Designing a minibinder for a sigma-70 region 2 domain

The surface this binder covers is largely helical, mixing small and hydrophobic side chains with positively charged arginines. It belongs to an RNA polymerase sigma-70 region 2 domain-containing protein from a Gemmatimonadota bacterium, and the sequence shown may be just one domain of that protein. The binder, 66 residues long, meets it with two helices. Every structure and binding effect described here is a computational prediction, not a measurement.

Target sequence: MTRIPVEARQSREQSVSDITLLDRVADGDVRALSELSARHSLSLRALAFGILRDAVAAEQVVQSTFREVRYEAGRFDPAHFPVFGWLSELTRVGALHRARVRTGTPAGLP

Starting binder sequence: SKEEKIAKKTLKGAIDYVKKNVKDMPYEEALEKGKKFIKKFLESYGIKSEKIEKELIEYLEKKLKQ

This is the structural model for those sequences.
């Protein structure tokens, strides 16, 4: 492997695929949900922050994203969406929804 | 395009967030992870512009040096 030096992180057990984790989530496996969240949480929070410019709101959106994943995992079709693409879309929709429908206008994003 | 402008703005904000939340990560590691994120994000928007990717990578490099 002469590309990027990622050999220090090449652990087969840590690399359970996103698809496999999501299948386990669909069966109610809470630990699979936690692992999927740990794997992607920083990236999804960064995406939500890019939309909301509010770190607390971004964290809340990502929490809501993984609640949705828990209920929607059995309906996900990996033939149409990569798992990270799906997680990103749920997060983007949630962040946009939060920005538009906040009651009491929590300062419209300041 | 409109989607490209939105993606650039969103990803610059995402880079700002990661910079604030990844302490003690070596520069080379943070750069590599950030480049992978940029590529995956642009792919999720259907954006294949090398110009936009380069611009975002340059922004990432700038923020990581701060």

Each step makes one or more replacements in the best design so far and is compared with that design. Residues belong to the binder unless they are identified as the target's.

Step 1. What is the expected binding outcome of A14V/N21A? Prediction: Probably diminished binding. On helix 1, V14 rests against target A46 as alanine does, and A21, like asparagine, only grazes target L42. F37 and F41 pick up some packing, while a backbone hydrogen bond between K9 and target R53 disappears. The branched valine may be too bulky for its spot, though the two replacements cannot be judged separately.

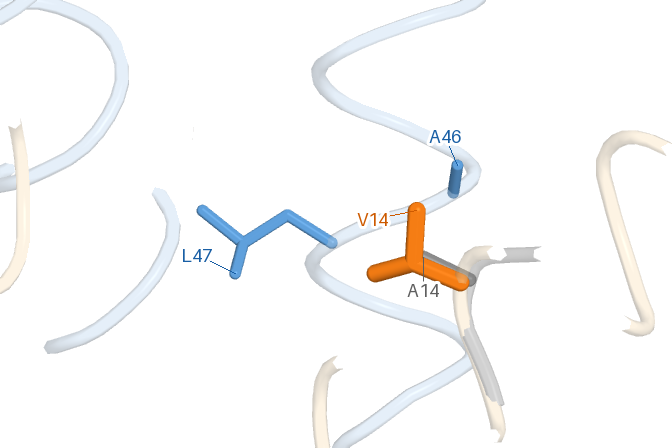
A14V beside target A46 and L47, with the old side chain in gray, the new one in orange and target residues in blue. The close-ups each come from a single predicted structure, whose polar contacts are dashed; the description keeps to bonds found in a majority of the models.

Step 2. True or false: K40E would boost the binder's affinity for the target. Prediction: False; affinity goes down. Lysine and glutamate both lie against target F84 from helix 2, so the contacts do not explain the drop. Lysine's longer chain or positive charge may suit the neighborhood of an aromatic ring better.

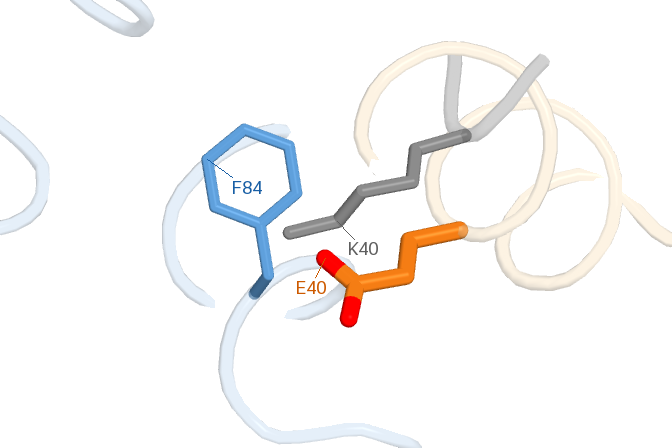
K40E next to target F84.

Step 3. Does A14W/E32S strengthen how the binder holds onto the target? Prediction: No, binding gets far weaker, and no reliable bound arrangement emerges. E32, on helix 2, has no lasting contact with the target, whereas A14 sits directly on target A46. The likelier cause is therefore tryptophan, whose large rings would need much more room than a methyl group.

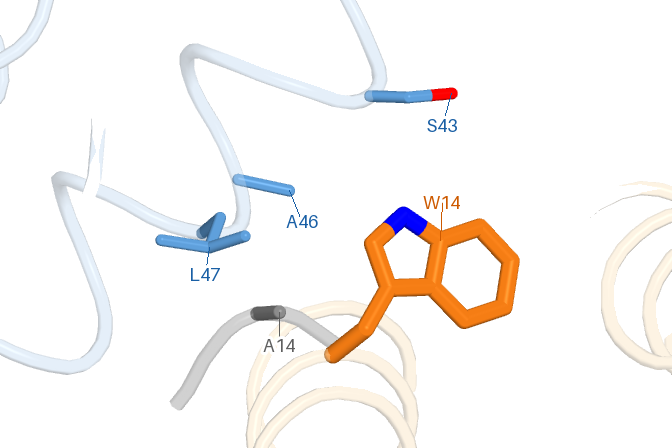
A14W with target S43, A46 and L47.

Step 4. What is the expected binding outcome of Y17F/F37R? Prediction: Probably greatly diminished binding, with the binder's placement left uncertain. Y17 ordinarily spreads across target L42, R45, A46 and F49 and hydrogen-bonds to that arginine, while F37 lies against target S43 and F84. Phenylalanine lacks tyrosine's hydroxyl, and arginine puts a charge where a nonpolar ring was. Either could be responsible.

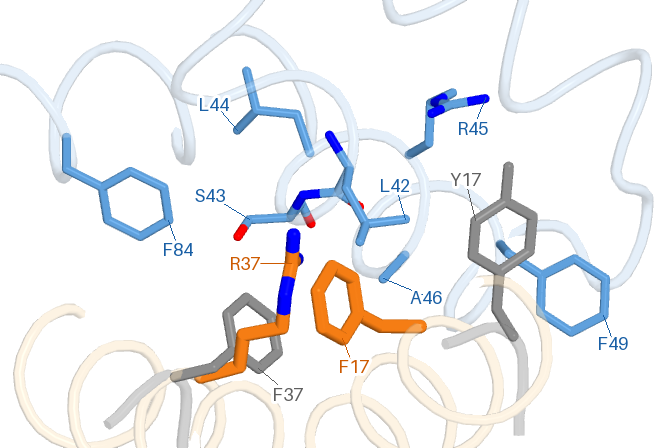
Y17F/F37R laid onto the earlier design's pose, near target L42, S43, R45, A46, F49 and F84.

Step 5. True or false: G13L would raise the binder's affinity. Prediction: False; affinity falls. G13, on helix 1, just skims target F49, G50 and R53. Leucine presses against target G50 and R53, and the backbone hydrogen bond from K9 to the latter is lost. More contact need not mean a better fit: a side chain here may keep the helix from settling close.

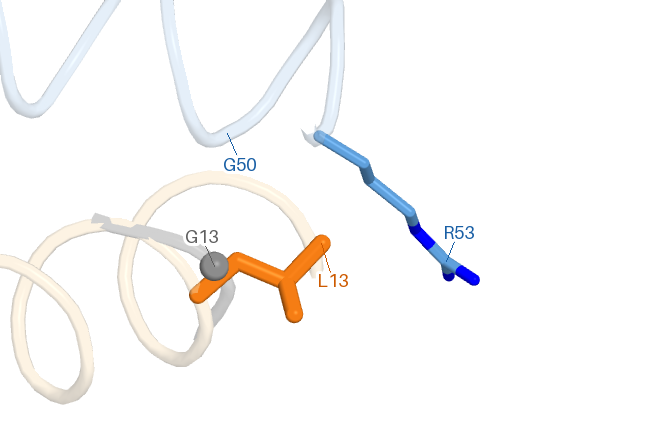
G13L facing target G50 and R53.

Step 6. Does N21E tighten the binder's hold? Prediction: Yes, it strengthens binding. Where asparagine only brushes target L42, the longer glutamate packs against it. Helix 2 gains as well, with F37 reaching the same leucine and K40 forming hydrogen bonds to target H40 and S43, although K9 gives up its backbone bond to target R53. A negative charge may also suit a patch near target R39 and R45, but no salt bridge appears. N21E is carried forward into the new best design so far.

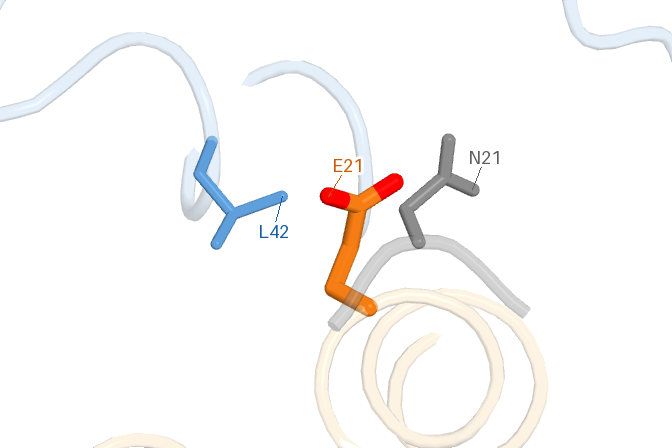
N21E beside target L42.

Step 7. What is the expected binding outcome of E21N/S44Q? Prediction: Probably much diminished binding. The restored asparagine has no stable contact with the target. On helix 2, S44 packs against target F84 and makes a backbone hydrogen bond with target R92; glutamine bonds to target S88 instead. The binder shifts, and K9 regains its bond to target R53, but the F37 and K40 contacts won in step 6 vanish. Undoing N21E plausibly accounts for part of the loss.

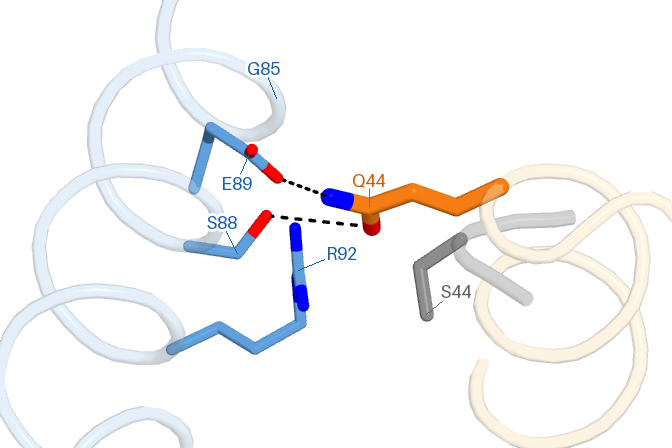
S44Q with target G85, S88, E89 and R92, the old binder laid onto the new pose.

Step 8. True or false: F37Y/S44E would boost affinity for the target. Prediction: False; affinity stays about level. Y37 covers target L42 and S43 just as phenylalanine does. E44 trades serine's contacts with target F84 and R92 for packing and a hydrogen bond at target S88. K9 recovers its backbone bond to target R53, while Y17 slips off target L42. Gains and losses seem to cancel, and neither replacement is kept.

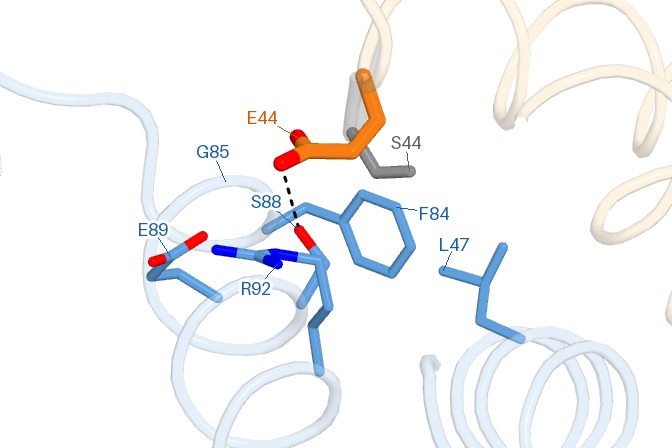
S44E among target F84, G85, S88 and R92.

Step 9. Does Y45T strengthen the binder's grip? Prediction: No, binding gets much weaker. Y45, on helix 2, lies against target R92, a natural pairing of an aromatic ring with arginine. The short, neutral threonine finds no lasting partner. F37 also leaves target L42, and K40 loses its bonds to target H40 and S43, suggesting that a contact at position 45 helps seat the whole helix.

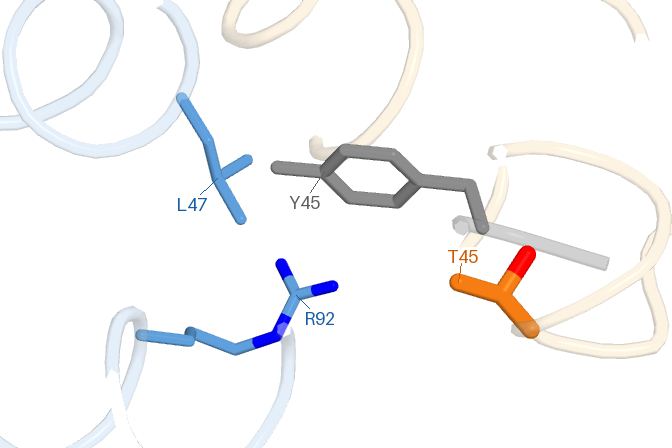
Y45T near target L47 and R92.

Step 10. What is the expected binding outcome of K9E/E21M? Prediction: Probably sharply diminished binding. E9, on helix 1, only grazes target G50 and R53 and makes no salt bridge. M21 still packs against target L42, yet the F37 and K40 contacts that came with E21 are gone. Touching that leucine is apparently not enough, though K9E may share the blame.

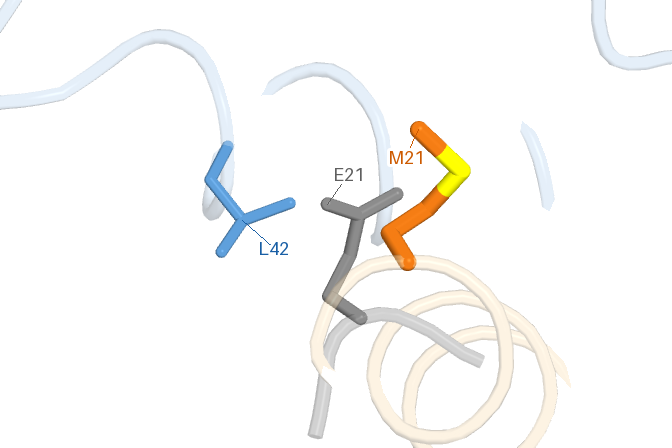
E21M against target L42.

Step 11. True or false: E43Q would increase the binder's affinity. Prediction: False; affinity stays roughly the same. Neither glutamate nor glutamine at this helix 2 position keeps in touch with the target, so removing the charge appears to matter little. The design retains E43.

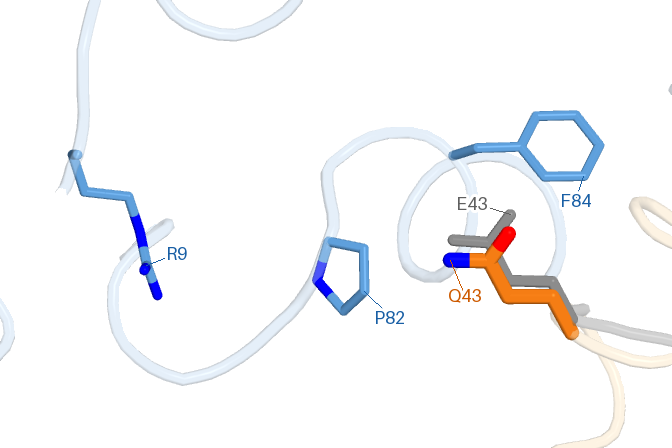
E43Q with target R9, P82 and F84.

Step 12. Does E21M/E43Y strengthen how the binder holds on? Prediction: No, binding gets far weaker. Y43 finds a new contact on target P82, but M21 hardly reaches target L42. Once again F37 comes off that leucine and K40 loses its hydrogen bonds. Methionine is the element shared with step 10, which points toward the loss of E21 without proving it.

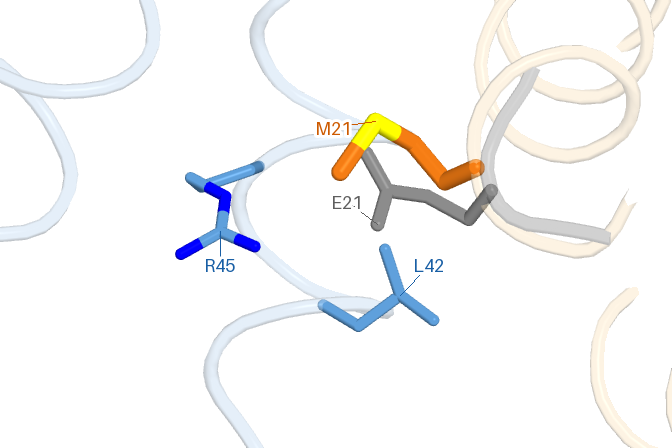
E21M near target L42 and R45.

Step 13. What is the expected binding outcome of F41I/Y45D? Prediction: Probably unchanged binding. F41, on helix 2, covers target S43, A46 and L47, whereas isoleucine leans on target F84. D45 exchanges tyrosine's packing on target R92 for a salt bridge, and S44 gains a hydrogen bond to target S88. Set beside Y45T, this suggests that the arginine can be engaged by either a ring or a negative charge. The pair is not carried forward.

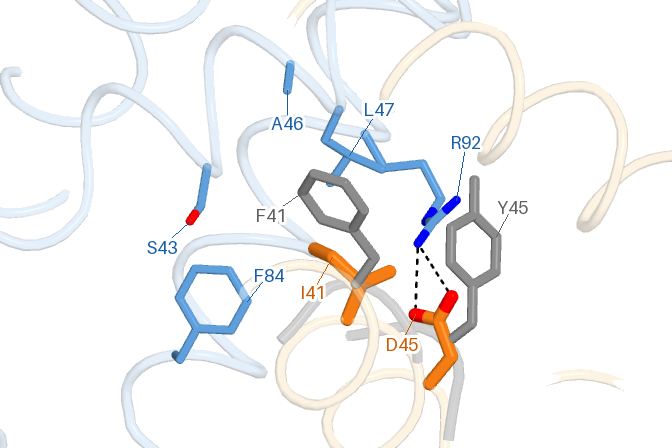
F41I/Y45D with target S43, A46, L47, F84 and R92.

Step 14. True or false: S44E alone would boost affinity. Prediction: False; affinity drops steeply. Serine's contacts with target F84 and R92 give way to glancing ones with target P82 and G85. F37 parts from target L42, and K40's hydrogen bonds break. The same glutamate reaches target S88 in step 8, so its effect seems to depend on having Y37 alongside, for reasons the contacts leave unclear.

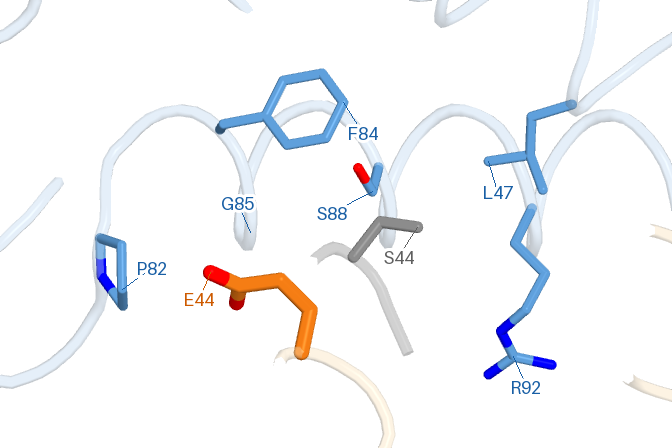
S44E near target P82, F84, G85, S88 and R92.

Step 15. Does Y17A give the binder a firmer hold? Prediction: No, binding gets much weaker, and the binder has no dependable position on the target. Alanine cannot span target L42, R45, A46 and F49 or supply tyrosine's hydrogen bond to the arginine. As the only replacement here, it marks Y17 as a likely anchor.

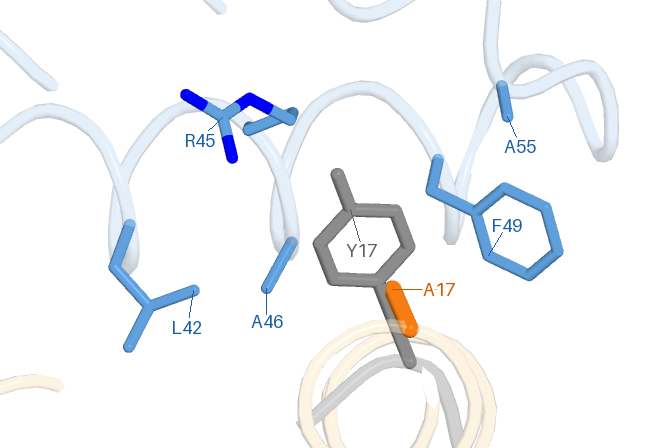
Y17A with target L42, R45, A46 and F49.

Step 16. What is the expected binding outcome of A14I? Prediction: Probably severely diminished binding, with no trustworthy model of the complex. Alanine fits snugly against target A46, and isoleucine presumably pushes the helices apart. This fits the valine and tryptophan variants too: every enlargement tried at position 14 accompanies a predicted loss.

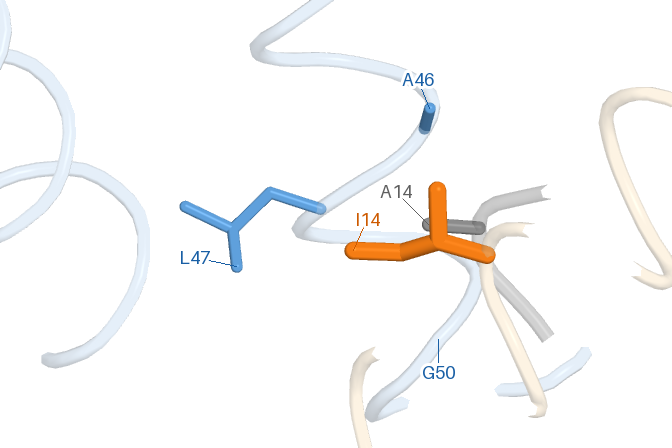
A14I facing target A46, L47 and G50.

Step 17. True or false: T10I/K12E would boost the binder's affinity. Prediction: True, affinity goes up. On helix 1, I10 keeps threonine's contact with target G50 and extends to target I51, a good hydrophobic match. K12 has no regular partner, while E12 comes just within reach of target R53, where a negative charge may be more welcome. The gain cannot be assigned to either alone, and both join N21E in the best design so far.

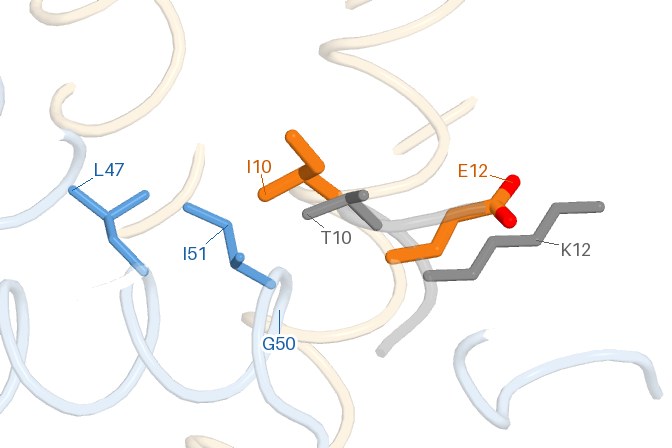
T10I/K12E with target L47, G50 and I51.

Step 18. Does K40E/F41Q strengthen the binder's hold on the target? Prediction: No, binding gets far weaker, and no convincing bound position is found. K40 normally hydrogen-bonds to target H40 and S43 and packs on target S43 and F84, while F41 covers target S43, A46 and L47. Glutamate lacks lysine's hydrogen-bond donor and is already unfavorable in step 2. Glutamine probably adds to the damage by placing a polar group on a largely nonpolar patch.

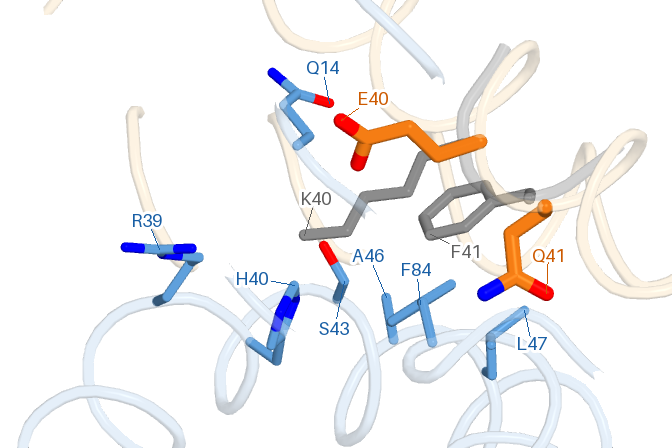
K40E/F41Q laid onto the earlier design's pose, near target H40, S43, A46, L47 and F84.

The best design overall comes from step 17 and carries T10I/K12E/N21E. It is predicted to bind far better than the starting design, with a confidently modelled interface that also includes a salt bridge between D16 and target R53.

Final binder sequence: SKEEKIAKKILEGAIDYVKKEVKDMPYEEALEKGKKFIKKFLESYGIKSEKIEKELIEYLEKKLKQ

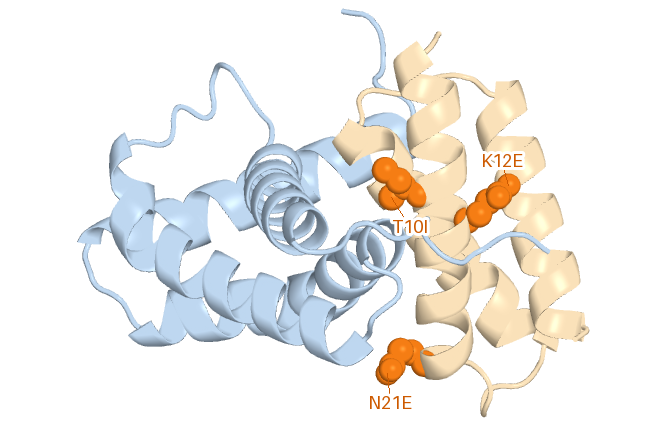
The whole final complex, with the target in pale blue, the binder in pale orange and the side chains that differ from the start as orange spheres.

What does this target want from a binder? On helix 1, the predictions favor tyrosine at 17, lying across target L42, R45, A46 and F49, together with small residues at 13 and 14, where glycine and alanine allow a close approach. They favor glutamate at 21 beside target L42. Isoleucine at 10, reaching target I51, and glutamate at 12, near target R53, are favored as a pair.

On helix 2, the predictions favor an aromatic ring at 37 over target L42 and S43, lysine at 40 for target H40, S43 and F84, and a hydrophobic side chain at 41. Serine is the safest choice at 44. Position 45 needs to engage target R92, through tyrosine or, at least alongside F41I, aspartate.

The predictions argue against bulk at 13 or 14, shortening Y17, glutamate at 40, threonine at 45 and S44E on its own. Giving up E21 also looks costly, as do the pairs that put arginine at 37 or glutamine at 41.